Mutating a nanobody against a DUF2285 domain

The target is a DUF2285 domain-containing protein from Sphingomonadaceae.

Target sequence: MITLECVAPVSDDVVDYDRRNLLIYAELLDADDAGLGWREGALDILGIDPVEDPEGARRCWDSHLARARWIVGKGLPLAILAFGEGARSS

Starting nanobody (numbered sequentially along the chain): QVQLVESGGGLVQAGGSLRLSCAASGYTSSIRSTGWYRQAPGKERELVAGILGKRGFLYYADSVKGRFTISRDNAKNTVYLQMNSLKPEDTAVYYCAAIVRANRRPLYWGQGTQVTVSS

Modelled complex:
Amino acid sequence: MITLECVAPVSDDVVDYDRRNLLIYAELLDADDAGLGWREGALDILGIDPVEDPEGARRCWDSHLARARWIVGKGLPLAILAFGEGARSS
Amino acid sequence: QVQLVESGGGLVQAGGSLRLSCAASGYTSSIRSTGWYRQAPGKERELVAGILGKRGFLYYADSVKGRFTISRDNAKNTVYLQMNSLKPEDTAVYYCAAIVRANRRPLYWGQGTQVTVSS
């Protein structure tokens, strides 16, 4: 089981937490694009039971989705430098 | 059920290039992410490069960043790994992997293709 922090970090830089959780971020963005609800996403993607702790599950979903959106938005130049460069840039 | 078949491996001189291919078949709509792993003798498999999510976010391990390029042809259900400036330490069996769920990690693997880089 992948263990996440309750709330994703808020930072102007790409941090190690982001490197460790790139697959989770990718799945969150895909789920959001598909219109999936936070309950299904919290269970399937974040591994948090939305019945046991619905407020915690929603908070985890919201914060991690916001971080993922930052990664593909304002943070994208930093994410590309950290992870996304291929052969053509070196 | 997803089947993965790698091709393109072989023997190459240091500084050379190879292009690996991974053709996917079966229930490919379940695939969320695709990646290339490698395993050198006596070592654990390591993720080398990945295409993450439907948006295609790219990941490269630091040891190959700037030298390897992963790409995808969705019409052919095929993922490629272009390997340039090869070094002897890149010698390994390279495996294609399909990732369905990150937190449950059901992975599908190809049988692997050998890459040998001679000095």

Every structure and binding outcome here is a computed prediction, and none has been measured.

1. The first mutant is L52->H + A102->I, with the starting nanobody as the template. In CDR2, L52 rests against the target's helical residues L22 and L23, while A102 in CDR3 only grazes target E27. Predicted binding is reduced, and the template stays. The mutant has no reliable binding pose, so there are no new contacts to inspect. A polar histidine may be a poor partner for a pair of leucines, but the bulkier isoleucine at 102 could also be responsible.

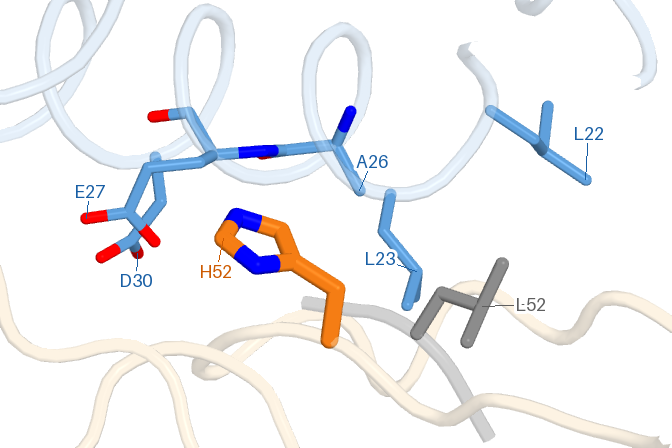
L52->H is shown near target L22, L23, A26, E27 and D30, with the old side chain in gray, the new one in orange and target residues in blue. Throughout, dashed lines are the polar contacts of just the one model drawn; some don't hold up in repeat predictions, and the text doesn't count them.

2. L52->G + G53->E changes neighboring positions in CDR2. L52 covers target L22 and L23, and G53 lies just within reach of target A26 and D30. This mutant ranks lower than the template and is dropped. Its placement on the target is uncertain, but chemistry suggests possible costs on both sides. Glycine leaves no side chain to cover the leucines, and glutamate brings a negative charge close to D30 while restricting a backbone that glycine had left flexible.

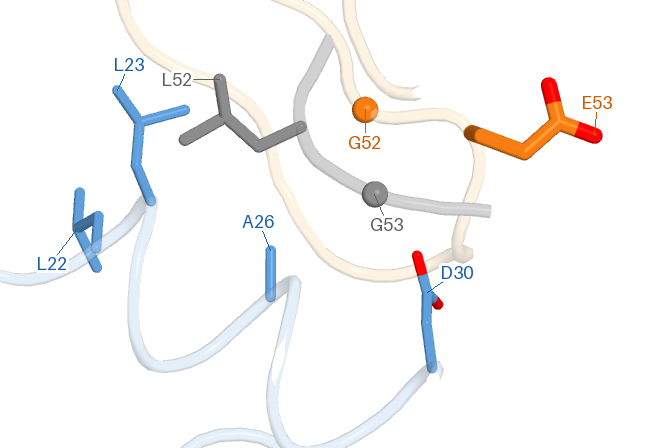
L52->G + G53->E is laid onto the template's pose, beside target L22, L23, A26 and D30.

3. S33->T + L52->F pairs a CDR1 mutation with one in CDR2. The nanobody's S33 brushes target L23, which L52 also contacts along with L22. Predicted affinity decreases, so neither mutation is kept. No dependable pose emerges. Phenylalanine is a reasonable partner for leucine in general, and the two enlarged side chains might crowd each other near L23, but this pair cannot tell us whether a ring at 52 is itself a problem.

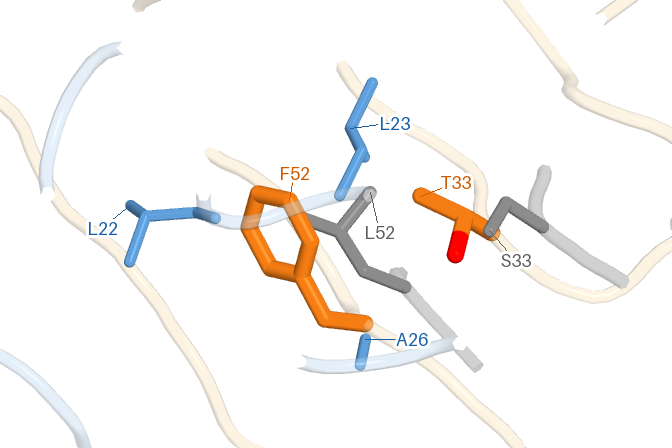
L52->F and S33->T are shown with target L22, L23 and A26.

4. F57->L + L58->M is another CDR2 pair. F57 sits against a hydrophobic group of target residues, L22, L76, A79 and F83, while L58 makes only glancing contact with target F83 and G84. The mutant ranks higher and becomes the template. L57 keeps L22 but otherwise changes partners, now meeting A26 and V72. M58 lightly brushes target L22, F83, A87 and R88. A compact aliphatic side chain plausibly fits well between L22, A26 and V72, although the methionine may share the credit.

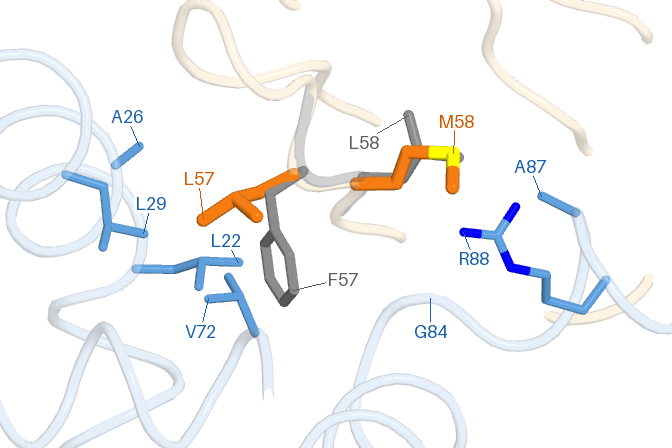
F57->L + L58->M is shown among target L22, A26, L29, V72, G84, A87 and R88.

5. L52->R + R104->D alters charge in both CDR2 and CDR3. L52 still lies on target L22 and L23, and R104 has a faint contact with target D44. Predicted affinity decreases sharply, and the template is retained. Without a trustworthy pose, the explanation is an inference: arginine would put a charge on a greasy patch, and aspartate would face a like charge at D44. Either could account for the loss.

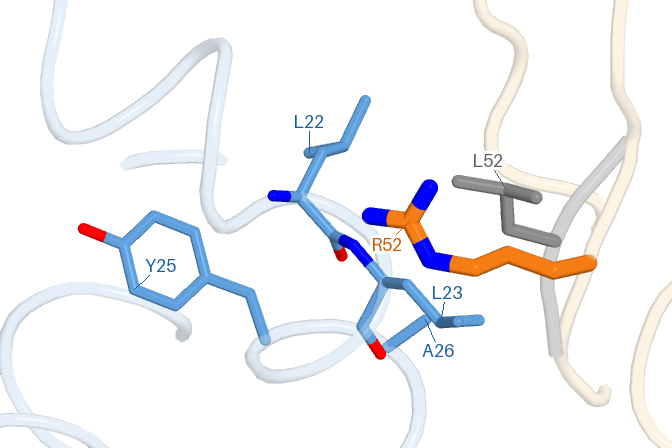
L52->R is laid onto the template's pose, next to target L22, L23, Y25 and A26.

6. In K54->R + P106->T, the original CDR2 lysine leans on target D30 and hydrogen bonds to it through its own backbone. P106, in CDR3, has no consistent contact with the target. Predicted binding is essentially unchanged, and the mutations are not carried forward. R54 makes the same contacts as lysine, as one might expect when the hydrogen bond comes from the main chain, and T106 stays clear of the target. The pose does shift. The nanobody's R32 and S33 pick up contacts with target E27, and S33 also with L23, while R55 loses target L29 and L57 loses A26 and V72. These gains and losses may roughly cancel.

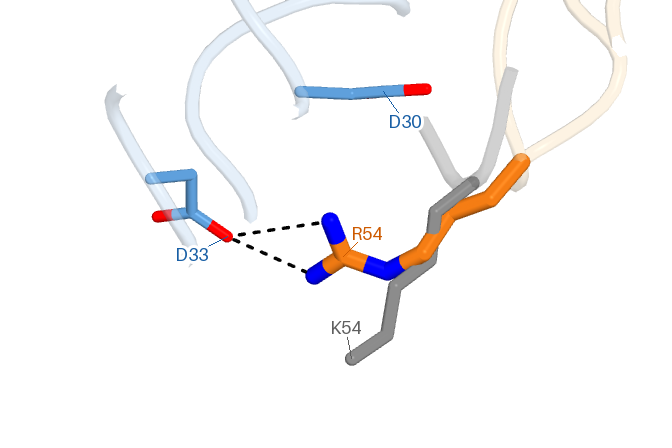
K54->R is shown beside target D30 and D33.

7. L57->I is a single mutation of the CDR2 leucine that contacts target L22, A26 and V72. Predicted binding is improved, making this the new template. Isoleucine touches the same residues, and over in CDR3, R104 now lies against target L23 and I24. Leucine and isoleucine have the same size but branch at different carbons, so a small adjustment in fit may help CDR3 settle onto the target. The local contacts alone do not explain the gain.

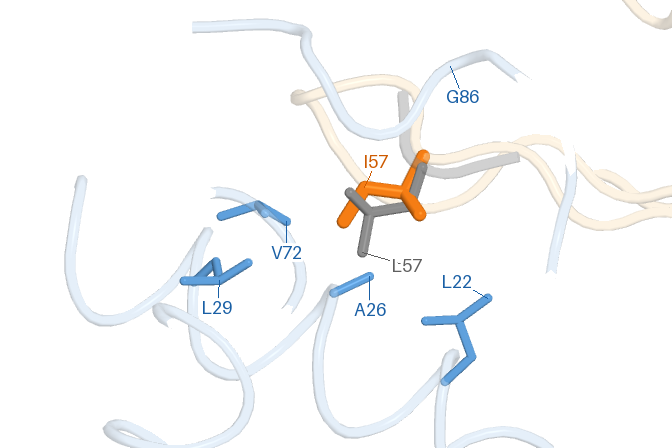
L57->I is shown with target L22, A26, L29, V72 and G86.

8. R55->K + Y59->D changes two more CDR2 residues. R55 lies along target L29 and forms a salt bridge with target D33, and Y59 contacts target L22. The mutant ranks lower, leaving the template in place. K55 preserves both of arginine's interactions, and D59 still touches L22 while adding a salt bridge to target R19. The nanobody also gains a hydrogen bond from the Y60 backbone to R19 and a contact between A102 and target E27, but R104 comes away from L23 and I24. An exposed salt bridge often earns little because both charges must shed water, and here it may not repay the lost hydrophobic surface. The lysine could also contribute to the decline.

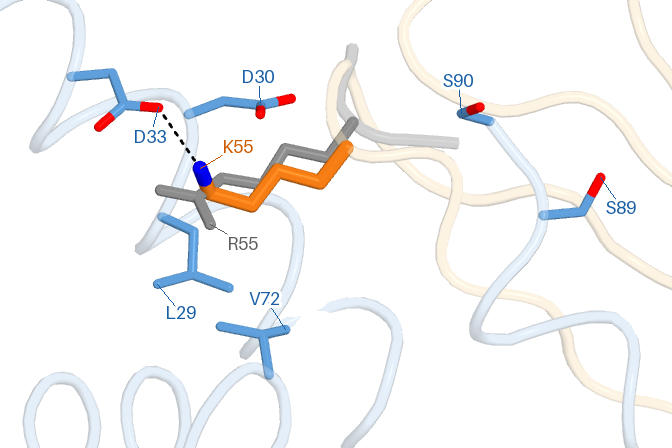
R55->K is shown with target L29, D30, D33, V72, S89 and S90.

9. G56->D + I57->V + Y59->V rewrites a short stretch of CDR2. G56 has no lasting target contact, I57 sits on target L22, A26 and V72, and Y59 also meets L22. Predicted binding is greatly reduced, and all three mutations are discarded. The mutant cannot be placed with confidence. Both valines shorten side chains that cover L22, which could leave the patch underfilled, and replacing glycine may disturb the turn of the loop. Their effects cannot be separated.

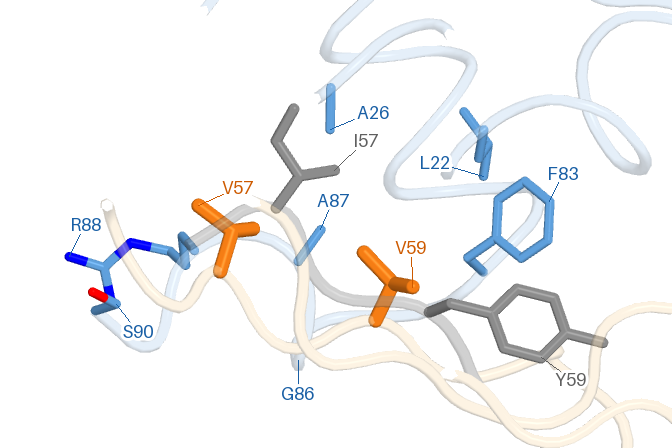
I57->V and Y59->V are shown with target L22, A26, F83, G86, A87, R88 and S90.

10. N103->M replaces a CDR3 asparagine that, in the current template, holds no stable contact with the target. It ranks about level with the template, which is kept. The nanobody adopts a different pose, in which M103 only skims target L43 and D44. Methionine helps mainly when it can bury its nonpolar side chain, and it seems to find little opportunity in this arrangement.

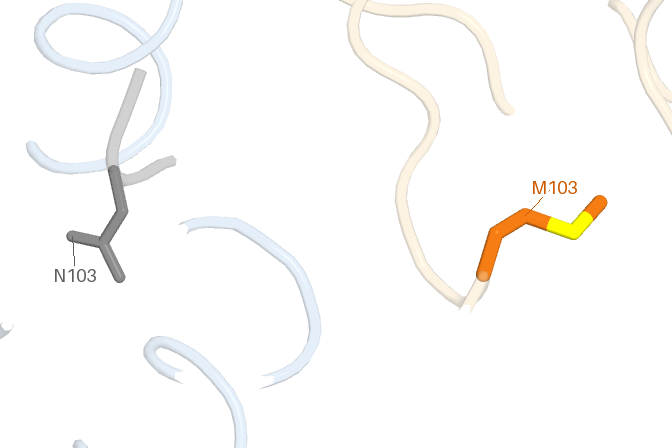
N103->M is shown with the template laid onto the mutant's pose, where no target residue is close enough to be drawn.

11. R104->D now appears on its own. In this template, the CDR3 arginine lies across target I2, L23 and I24 and hydrogen bonds to the backbone of target I45. The mutant ranks far lower and is set aside. No convincing pose is found, but this time the loss belongs to one mutation. Aspartate is short and negatively charged, so it probably covers those hydrophobic residues poorly and may be repelled by the target's nearby acidic groups. That would also fit mutant 5. It does not establish that the position needs arginine.

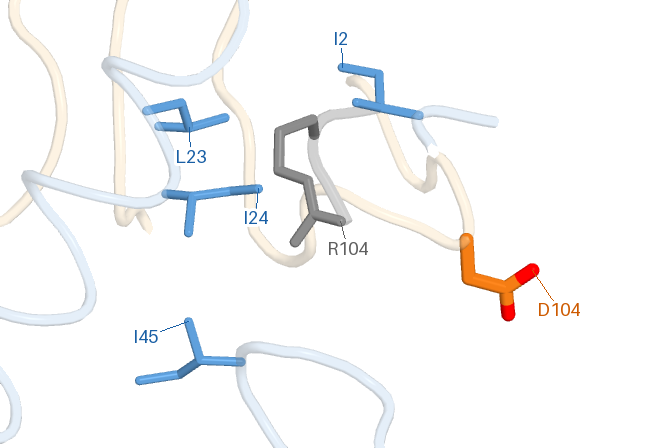
R104->D is laid onto the template's pose, near target I2, L23, I24 and I45.

12. L52->Y + K54->L + M58->F + L107->I combines three CDR2 mutations with one in CDR3. L52 contacts target L22 and L23, K54 rests on target D30 with its backbone hydrogen bond, M58 touches target E85, and L107 has no regular partner. Predicted affinity increases, and all four enter the template. Y52 keeps both leucines, L54 keeps both interactions with D30, F58 spreads over E85 and G86, and I107 remains off the interface. The pose shifts so that the nanobody's Y59 reaches target R19 and framework T69 rests on target A87. Meanwhile R104 leaves L23 and I24, and framework K65 comes near the like charge of R19. Broader coverage by the rings is a plausible source of the gain, though no mutation is isolated. Position 52 can evidently accept a ring in this setting, despite mutant 3, and 54 can do without a positive charge.

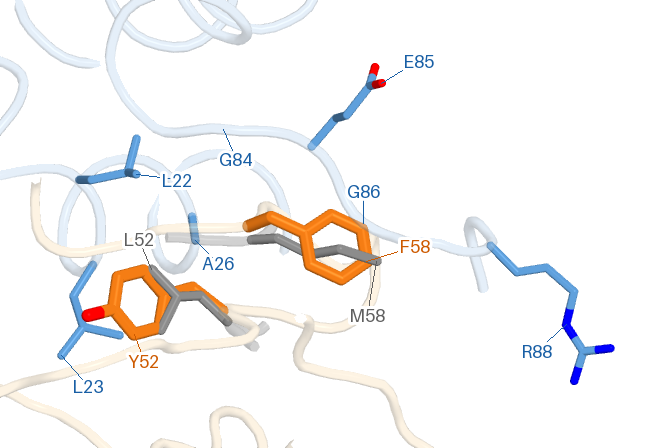
M58->F and L52->Y are shown with target L22, L23, A26, G84, E85, G86 and R88.

13. L54->F changes the CDR2 leucine that lies against target D30 and hydrogen bonds to it through the backbone. Predicted affinity falls steeply, so the template keeps leucine. The mutant has no well-defined pose. Lysine, arginine and leucine have all been accommodated here, which suggests that shape matters more than charge. A broad, rigid ring may keep the backbone from approaching D30.

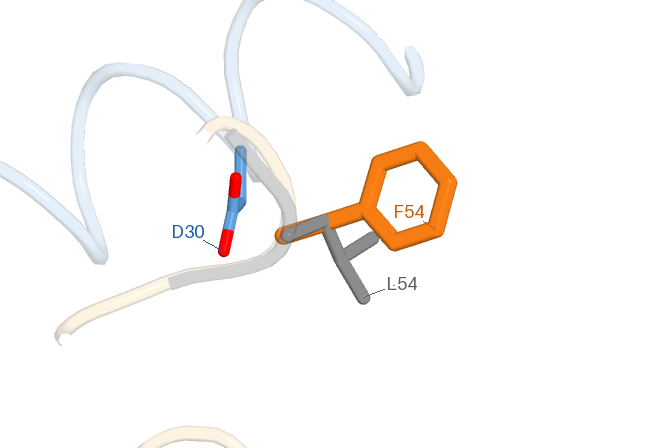
L54->F is shown next to target D30.

14. Y52->L + F58->L restores the starting residues at two CDR2 positions. Y52 covers target L22 and L23, and F58 covers target E85 and G86. Predicted binding is reduced, and the template holds. The leucines reach the same partners as the rings did, but the nanobody's Y59 loses target R19 and T69 loses target A87. At least one of the rings therefore seems useful, perhaps by holding the nanobody at an angle that lets neighboring residues engage.

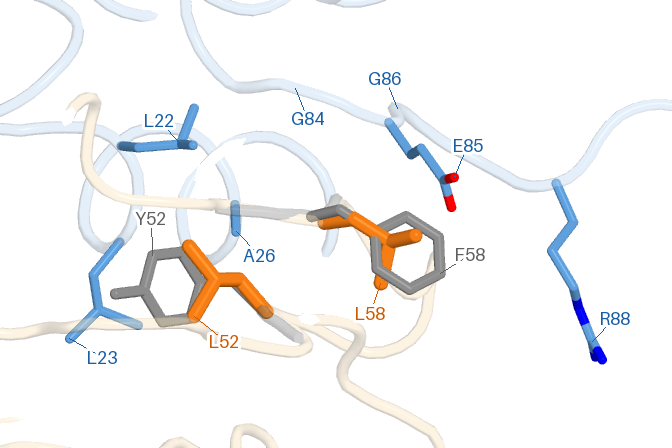
F58->L + Y52->L is shown with target L22, L23, A26, G84, E85, G86 and R88.

15. I57->L + V100->E + R104->V spans CDR2 and CDR3. I57 contacts target L22, A26 and V72, V100 just brushes target E27, and R104 by now has no persistent contact. This mutant ranks higher and takes over as the template. L57 retains the same partners, E100 stays at the fringe of E27, and V104 rests against target D44, while the nanobody's N103 loses a hydrogen bond to the D44 backbone. These contacts give no clear reason for the gain. Since isoleucine beat leucine in mutant 7, either the preference at 57 depends on context or the CDR3 mutations outweigh it. Valine's acceptance at 104 suggests that aspartate's charge was a large part of the earlier trouble.

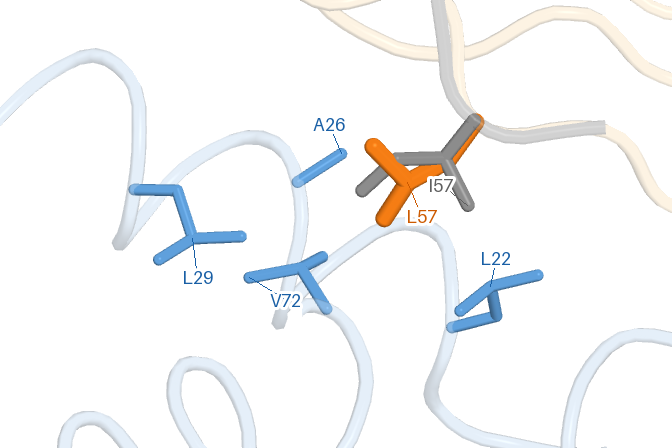
I57->L is shown with target L22, A26, L29 and V72.

16. Y59->L + N103->M again touches both loops. Y59 lies against target R19, L22 and F83, and N103 hovers at the edge of target M1, I2, L4, I24, I45 and L46. Predicted binding is improved, and both mutations are adopted. L59 keeps R19 and F83 but gives up L22, and M103 nestles among I2, L4, I24, I45 and L46. The Y60 backbone gains a hydrogen bond to R19, while V104 leaves D44. A flexible, nonpolar methionine should suit this hydrophobic cluster better than an amide does. The same mutation made little difference in mutant 10, so any benefit probably depends on CDR3 already being in position, and L59 may contribute too.

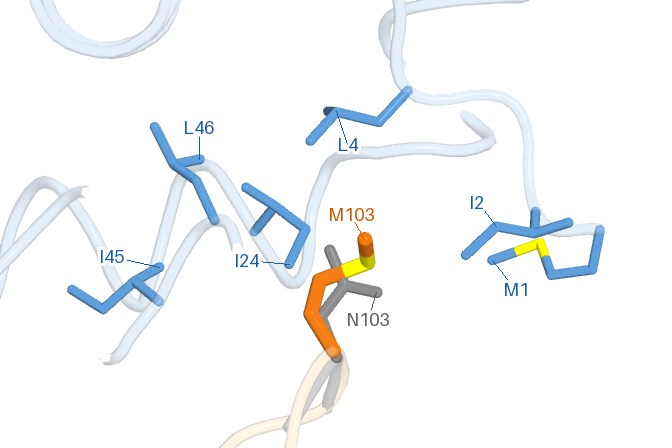
N103->M is shown among target M1, I2, L4, I24, I45 and L46.

Mutant 16 is the best design overall, with a confidently predicted interface and a far higher rank than the starting nanobody. Relative to the start, it carries L52->Y + K54->L + F57->L + L58->F + Y59->L + V100->E + N103->M + R104->V + L107->I.

Final sequence: QVQLVESGGGLVQAGGSLRLSCAASGYTSSIRSTGWYRQAPGKERELVAGIYGLRGLFLYADSVKGRFTISRDNAKNTVYLQMNSLKPEDTAVYYCAAIERAMVRPIYWGQGTQVTVSS

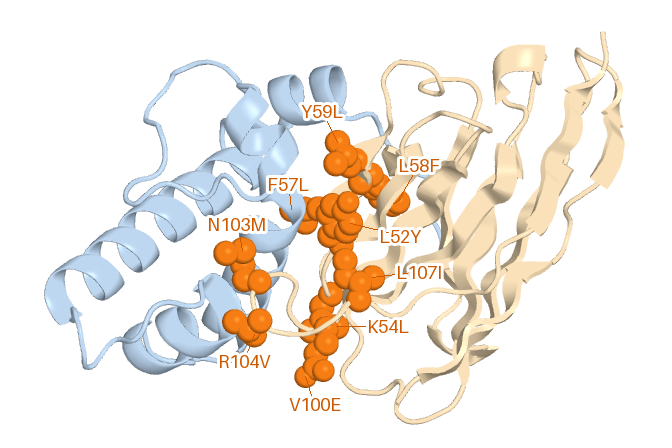
The whole final complex is shown with the target in pale blue, the nanobody in pale orange and the side chains that differ from the start as orange spheres.

For this target, the predictions favor hydrophobic coverage of the helix face bearing L22, L23 and A26. The nanobody supplies Y52 over the leucines, leucine or isoleucine at 57 reaching toward target V72, and I99 and A102 against L23. A second hydrophobic site, formed by target I2, L4, I24, I45 and L46, appears to suit methionine at 103 when CDR3 can reach it. Leucine at 59 meets target R19 and F83, and F58 lies on the target's loop at G86.

Polar contacts surround these patches. The nanobody's R55 pairs with target D33 and R101 with target D44. The backbones of nanobody residues 54 and 102 bond to target D30 and E27, respectively. The framework also takes part, with Y60 bonding to target R19 and F83, K65 to the backbone of L81 and A82, and the R72 backbone to S89.

The clearest things to avoid are phenylalanine at 54 and aspartate at 104, each of which sharply reduces predicted binding on its own. Glycine, histidine, arginine or phenylalanine at 52, valine at 57, and aspartate or valine at 59 also appear in lower-ranking mutants, but always alongside other mutations, so those warnings are less certain.